# Shaping a Minibinder Against a Bacterial DUF1353 Protein

The surface our binder covers is a mostly helical patch on a bacterial DUF1353 domain-containing protein. It combines aromatic and aliphatic side chains with polar and positively charged ones, and includes a tryptophan-bearing loop. The binder has 67 residues and meets this patch with its second and third helices.

Target sequence: MNRLKEIKELKALAEELQLENREIIRKYKITELAGIYNGIGPDSFPEWLRGLVSALHPSLAVVAFIHDIEWHESDGSKEKFTESNNRFKTNGCTVAKANYSWWNPLRYIVMNHARRFGNICQLFGWAAWCSPCECTVCRKKRGEK

Starting binder: SRILSREEARRILHRVGKGDYPPAVAEEAIDAYVEPLRDGASEEQARRIMLNAFRLLRAIARRAAAQ

A model of the two together, with the target as the first chain:
């Protein structure tokens, strides 16, 4: 049940912070979102930043939530691929400003990591964007379970 | 209230860190200088934020290297 509670909380947070493309969340049931959401784990952070994962992960989880749904809906277009990765950066900056006062260095560390992640996805994510989605929802639709 | 160029900021951080840090730490701290200025912080406040970010990130990088 922690998974479904997490999804409900991420949905509420995306709405509260008015993140770009939050509308995409509304297209799915909470149980479907639990199968789509992959998130950001500690391994997505540079080795030297892993000591801040507890501060960075909560800030970026909701951004990854929207990004995962966008990638689930991939139509293989380069334009939407680029928009999705750029939106990760924009939404990450929005969350950082909401979570940390302007004088707090963590605001800017989170913003930098959001930009870095969006850039990494742009540089290395094309093959995954063009591949059939392997989430539980899509596999079920194809009859693979 | 003279705004630092990135090169001037690098020189300050090199002096403060005595060259003992990964370059990525300095670049990340310098980004923490520019953004507060857009939010209306004074140059002095932005510089303080940069130095605090640098010290935090350097300490984290050192801990990671020691493991």
């Amino acid at each position: 049940m922690n998974r479904l509670k997490e999804i409900k909380e991420l949905k509420a947070l995306a709405e509260e912070l008015q993140l770009e493309n939050r509308e995409i969340i509304r297209k799915y049931k909470i149980t479907e979102l639990a199968g789509i959401y992959n998130g950001i784990g500690p391994d997505s952070f540079p080795e030297w930043l892993r000591g801040l994962v507890s501060a960075l992960h909560p800030s970026l989880a909701v951004v990854a939530f929207i990004h995962d749904i966008e990638w689930h809906e991939s139509d293989g277009s380069k334009e939407k691929f680029t928009e999705s990765n750029n939106r990760f950066k924009t939404n990450g900056c929005t969350v950082a400003k909401a979570n940390y006062s302007w004088w707090n260095p963590l605001r800017y560390i989170v913003m930098n990591h959001a930009r870095r992640f969006g850039n990494i996805c742009q540089l290395f994510g094309w093959a995954a964007w063009c591949s059939p989605c392997e989430c539980t929802v899509c596999r079920k639709k194809r009859g693979e379970k | 209230s003279r705004i630092l160029s990135r090169e001037e900021a690098r020189r300050i951080l090199h002096r403060v860190g005595k060259g003992d840090y990964p370059p990525a730490v300095a670049e990340e701290a310098i980004d923490a200088y520019v953004e507060p200025l857009r939010d209306g912080a004074s140059e002095e406040q932005a510089r303080r934020i940069m130095l605090n970010a640098f010290r935090l990130l350097r300490a984290i990088a050192r801990r990671a290297a020691a493991q």

All structures and binding effects described here are computed predictions, not measurements.

At the start, binder helix 2 runs past target W48, Y108 and N112, and its acidic residues pair with target R107, R115 and R116. Binder helix 3 touches target W48, L52, W102, W103, L106, Y108 and I109. We compare each mutant with the parent, meaning the best design so far. Substitutions are always in the binder.

## 1. E28->D

Swap in E28->D and the design ends up a weaker predicted binder. In the parent, E28 on helix 2 lies against target N112 and forms a salt bridge with target R116. The mutant cannot be placed reliably on the target. Aspartate keeps the charge but is one methylene shorter, so reach may matter here.

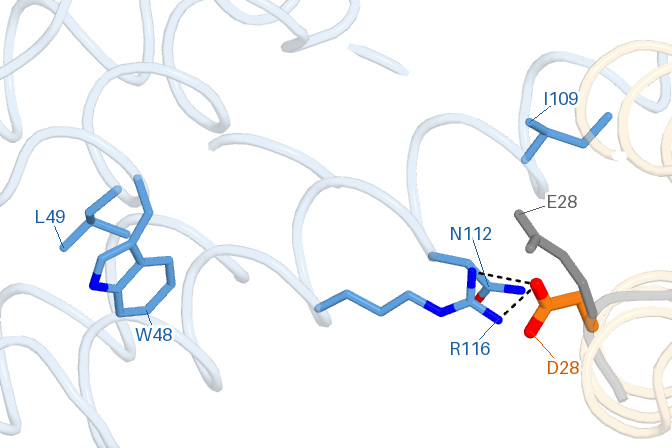
E28->D near target N112 and R116, with the old side chain in gray, the new one in orange and target residues in blue. Throughout, dashed lines are the polar contacts of just the one model drawn; the text counts only contacts that most of the models share.

## 2. N52->F

The predicted binding outlook for N52->F is negative. N52, on helix 3, only grazes target P105. Aromatic rings often stack well against proline, but this mutant has no dependable bound structure, and the parent's faint contact does not explain the loss.

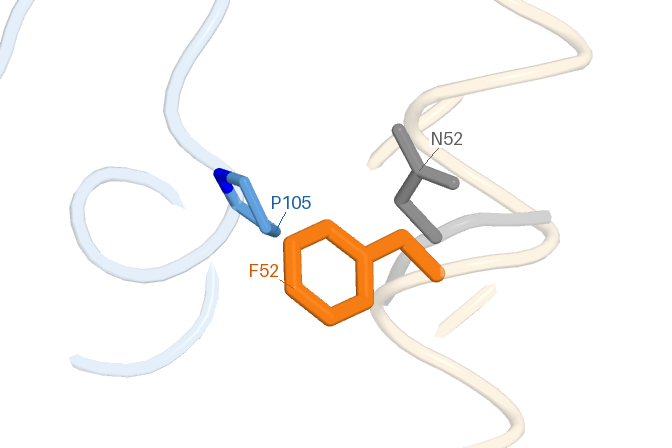
N52->F beside target P105.

## 3. L57->I

Under L57->I, the interface is predicted to become weaker. L57 on helix 3 rests against target I109, and the mutant's placement is uncertain. Isoleucine is as large and hydrophobic as leucine but branches closer to the backbone, so shape is the likely issue.

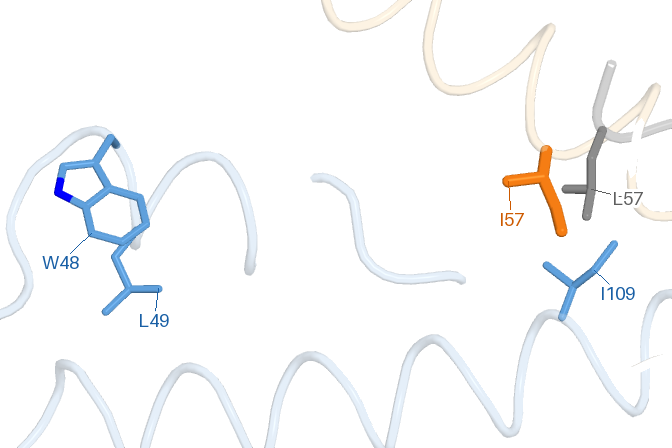
L57->I with target W48, L49 and I109.

## 4. P36->I

Bottom line on P36->I: much poorer predicted binding. The compact ring of P36, in helix 2, sits against target Y108. With isoleucine, no trustworthy binding arrangement emerges. The longer side chain may need more room than the tyrosine leaves.

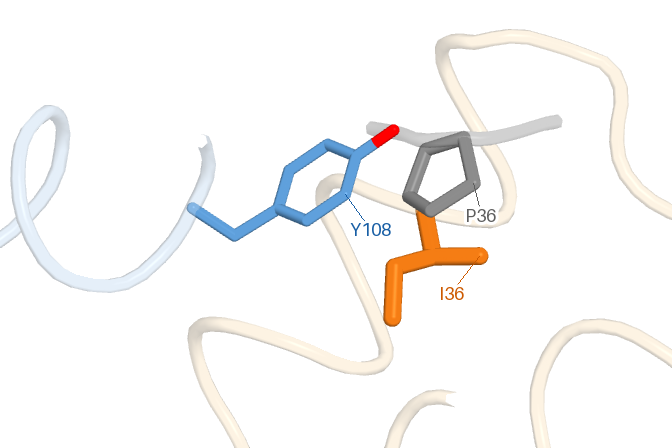
P36->I beside target Y108.

## 5. E28->M

Swap in E28->M and we get a far weaker predicted binder. Methionine is long and flexible enough to lie along target N112, as glutamate does, but it cannot form the salt bridge to target R116. The model finds no convincing way to dock it. Length without charge appears insufficient.

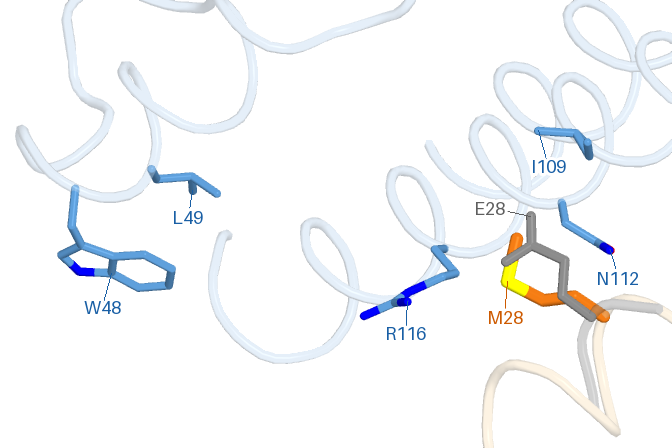
E28->M with target I109, N112 and R116.

## 6. E28->T

For E28->T, the computed outlook is unfavorable. Threonine is polar, but it is short and neutral, so it probably cannot replace glutamate's pairing with target R116. The bound position is again unresolved, and we keep the starting design as the parent.

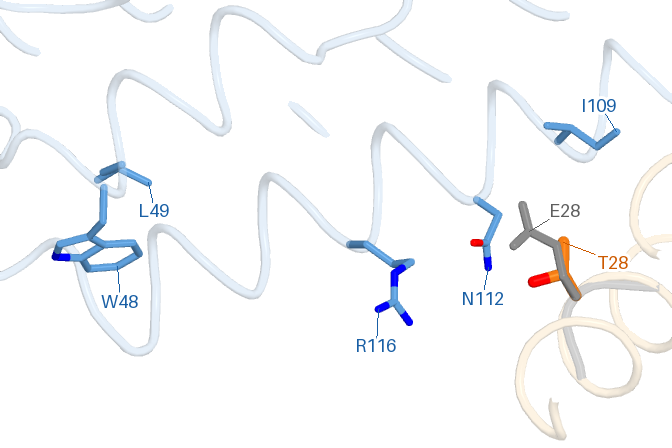
E28->T with target I109, N112 and R116.

## 7. I60->V

With I60->V, the interface is expected to become much stronger. I60, on helix 3, touches target L52, whereas valine touches both L49 and L52. Elsewhere, binder E28 gains contact with target W48 and H113, and binder D31 gains a hydrogen bond to target N112 involving the backbone.

Notice that the smaller side chain reaches more of the target. Removing a methyl group plausibly lets the binder settle closer while keeping a hydrophobic surface against the leucines. This mutant becomes the parent.

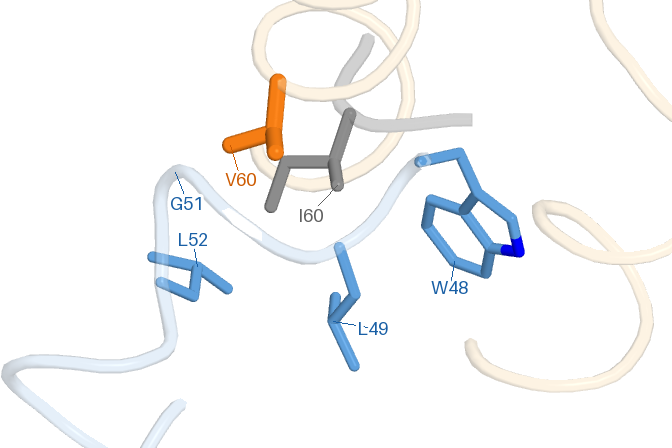
I60->V among target W48, L49, G51 and L52.

## 8. E28->I

The verdict on E28->I is much poorer predicted binding. In the new parent, E28 touches target W48, hydrogen-bonds to H113 and pairs with R116. Isoleucine instead lies against target I109 and N112.

Binder A32 gains contact with target Y108, but the D31 hydrogen bond to target N112, the D39 salt bridge to target K97 and the L57 contact with target W48 all disappear. Hydrophobic contact seems a poor trade for this polar network.

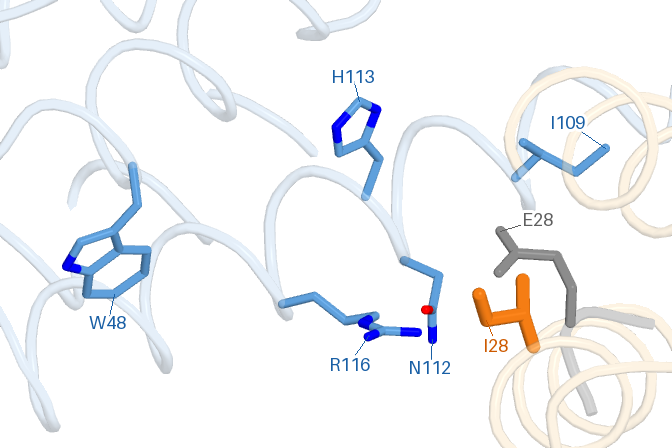
E28->I with target I109, N112, H113 and R116.

## 9. A24->I

Put in A24->I and the design is predicted to bind more weakly. A24, on helix 2, sits against target W48, while isoleucine gives up that contact and merely brushes target R116. Binder V25 and E28 also lose W48, and D31 loses its hydrogen bond to target N112. A new contact between binder A41 and target W102 does not compensate. The extra bulk probably holds this end of the helix off the tryptophan.

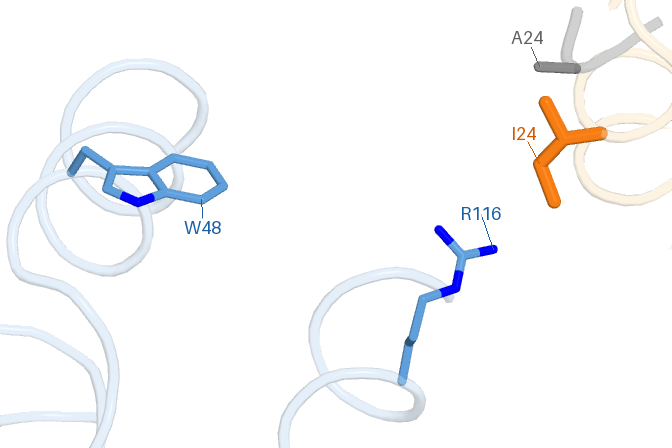
A24->I with target W48 and R116.

## 10. P36->D

The modelled outlook for P36->D is strongly negative. Proline's close contact with target Y108 gives way to glancing contacts with Y108 and R115, and the binder adopts a different pose. A carboxylate is costly to strip of water and likely makes a poor partner for the tyrosine ring.

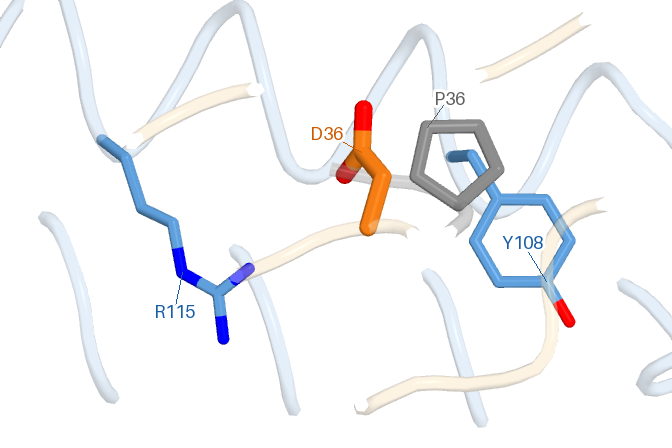
P36->D with target Y108 and R115.

## 11. P36->V

Under P36->V, the predicted interface becomes stronger. Valine keeps proline's contact with target Y108. Elsewhere, binder E35 gains contact with target N112, R38 with target R115, and I49 with target P105, although the D31 hydrogen bond to N112 is lost.

Valine is nonpolar, unlike aspartate, and smaller than isoleucine, which was tested in the earlier parent. It also restores the backbone NH that proline lacks. We can infer that the site suits a compact hydrophobic residue. The new parent carries I60->V and P36->V.

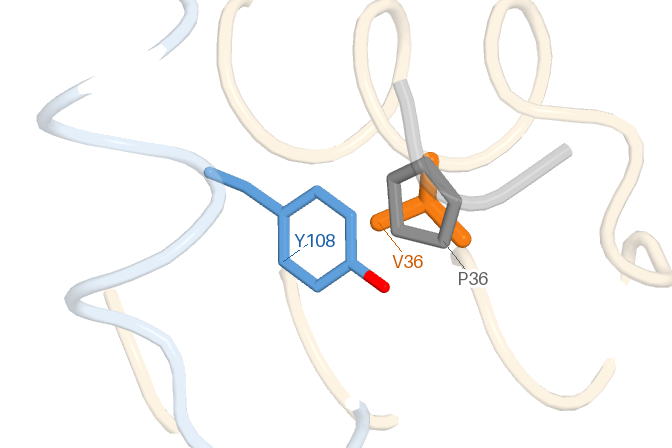
P36->V beside target Y108.

## 12. A32->R

Bottom line on A32->R: predicted binding is far poorer. A32, on helix 2, makes only light contact with target Y108, and the mutant has no reliable docked structure. Arginine may be too large for the gap, and it brings positive charge toward a surface already rich in arginines.

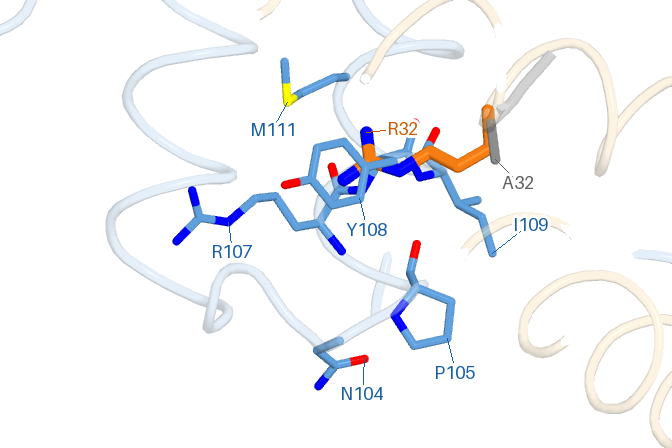
A32->R laid onto the parent's pose, with target P105, R107, Y108 and I109.

## 13. R38->E

Swap in R38->E and the binder ends up weaker in the prediction. R38, on helix 2, lies against target R115 despite their like charges. We might expect glutamate to form a salt bridge, but it makes no consistent target contact, and binder E35 loses its contact with target N112. Arginines can stack against each other, and that contact may be worth more than the repulsion costs.

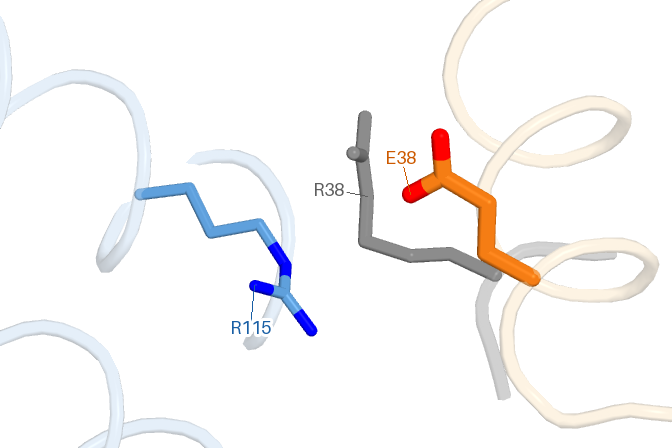
R38->E beside target R115.

## 14. E35->F

The computed binding outlook for E35->F is very poor. E35, on helix 2, lies along target Y108, M111 and N112 and forms a salt bridge with R115. The mutant cannot be positioned with confidence. Phenylalanine removes the charge, and its rigid ring may also fit badly where a slender chain lay.

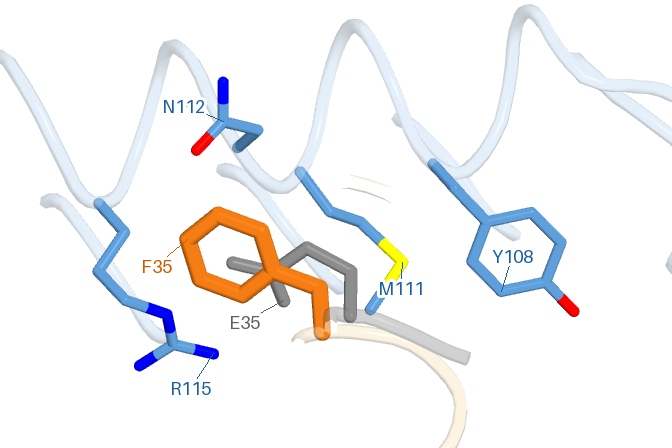
E35->F laid onto the parent's pose, with target Y108, M111, N112 and R115.

## 15. E28->V

With E28->V, the interface is predicted to become far weaker. The parent's glutamate hydrogen-bonds to target H113 and pairs with R116. Valine can do neither, and the mutant's binding mode is left undetermined. Together, the substitutions here suggest that both charge and reach matter, with the polar replacements costing less than the hydrophobic ones.

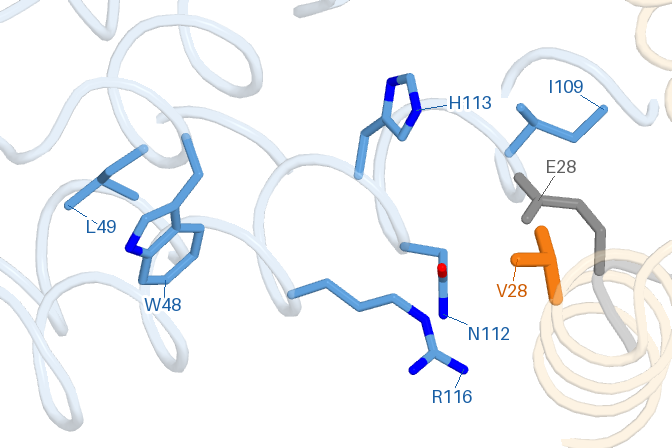
E28->V with target N112, H113 and R116.

## 16. R38->Y

The verdict on R38->Y is much poorer expected binding. Arginine's contact with target R115 disappears, and tyrosine finds no lasting partner. Farther along the helix, binder A24 and V25 lose target W48, and E28 loses its close fit against target H113. As with glutamate, giving up the arginine contact seems to loosen helix 2, though it is unclear why the effect travels so far.

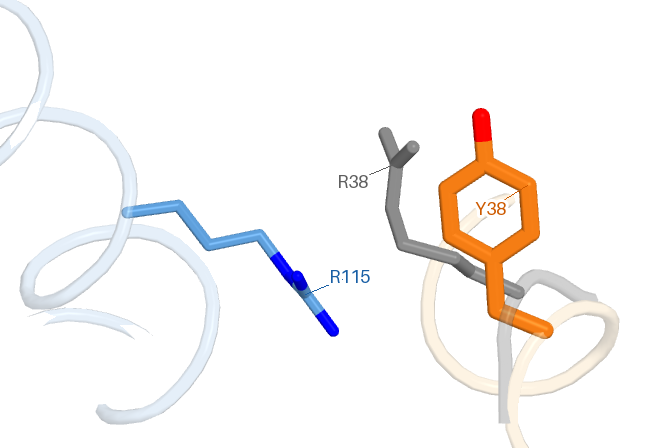
R38->Y beside target R115.

## 17. N52->Y

Introduce N52->Y and we have a much weaker predicted binder. Tyrosine turns asparagine's faint touch on target P105 into a full contact. However, binder E28 loses its close fit against target H113, while D31 and E35 lose target N112. An aromatic ring here may shift the binder at the expense of helix 2, which would also fit the phenylalanine result.

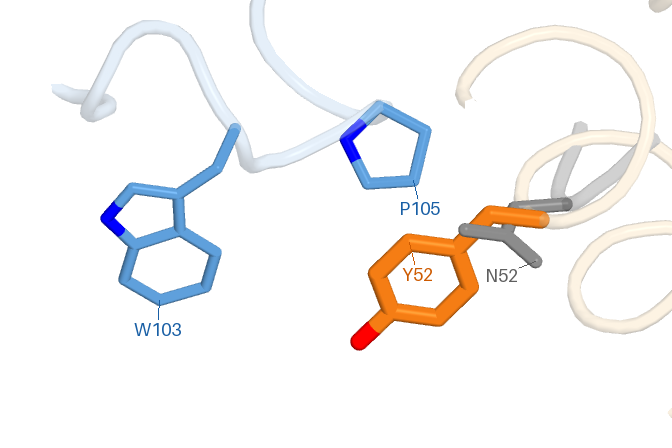
N52->Y with target W103 and P105.

## 18. V60->K

For V60->K, the predicted outlook is strongly unfavorable. V60 nestles against target L49, G51 and L52, and no credible complex is obtained with lysine. A long, charged side chain probably suits neither the size nor the chemistry of a spot where even isoleucine fares worse than valine.

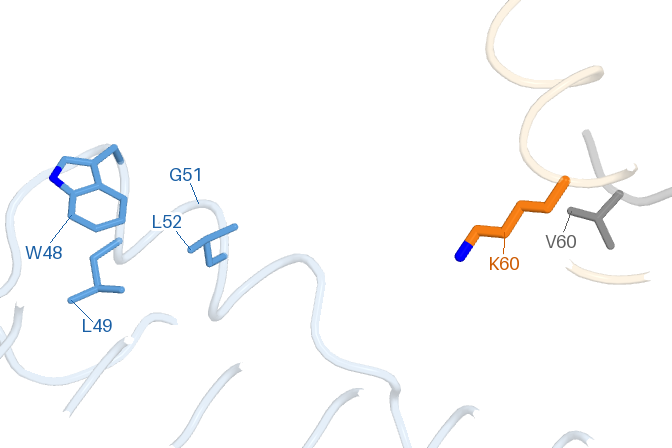
V60->K among target L49, G51 and L52.

## 19. E35->L

Under E35->L, the modelled interface becomes weaker. Leucine keeps glutamate's contacts with target Y108, M111 and N112 but cannot form the salt bridge to R115. Binder R38 also loses target R115, D31 loses N112, and E28 loses its close fit against H113. The retained contacts may explain why leucine costs less than phenylalanine, while both results point to a need for the carboxylate.

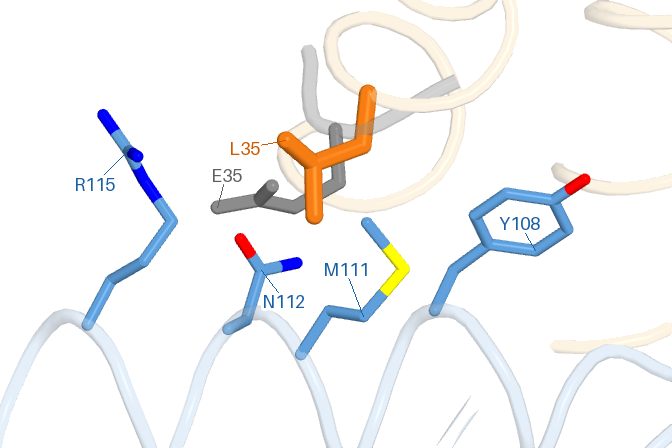
E35->L with target Y108, M111, N112 and R115.

## The resulting design

The best design overall carries I60->V and P36->V. It is predicted to bind far better than the starting design, and its interface is modelled with confidence.

Final binder: SRILSREEARRILHRVGKGDYPPAVAEEAIDAYVEVLRDGASEEQARRIMLNAFRLLRAVARRAAAQ

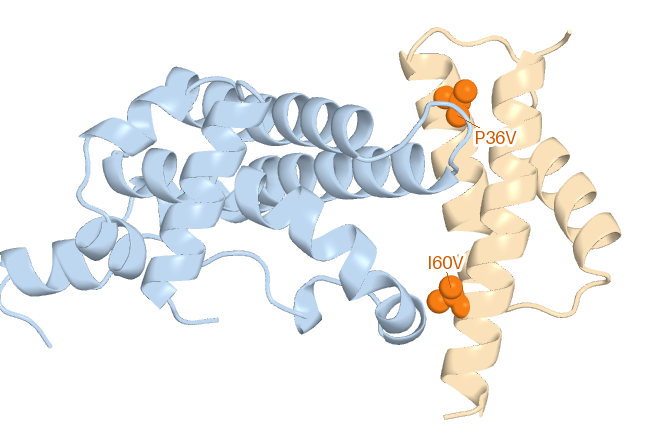
The final complex, with the target in pale blue, the binder in pale orange and the side chains that differ from the start as orange spheres.

## What this target wants from a binder

The predictions favor acidic side chains with enough reach to meet the target's basic residues. Binder E28 engages target H113 and R116, and binder E35 pairs with target R115 while lying along Y108, M111 and N112. Binder D31 and D39 add salt bridges to target R116 and K97, although neither position was varied. Arginine is preferred at binder position 38, apparently for its contact with R115.

Against the hydrophobic surface, the predictions favor compact nonpolar residues: valine at binder position 60 for target L49, G51 and L52, valine at 36 for target Y108, and alanine at 24 for target W48. Leucine is preferred to isoleucine at 57, against target W48 and I109. Binder V25, Q45, I49, L56 and A64 complete the interface but remain untested.

The models argue against shortening E28, neutralizing E28 or E35, placing charge at 36 or 60, adding bulk at 24 or 32, and putting aromatic rings at 38 or 52. They favor side chains that let both helices sit against the target together, since a contact gained at one position can cost others elsewhere.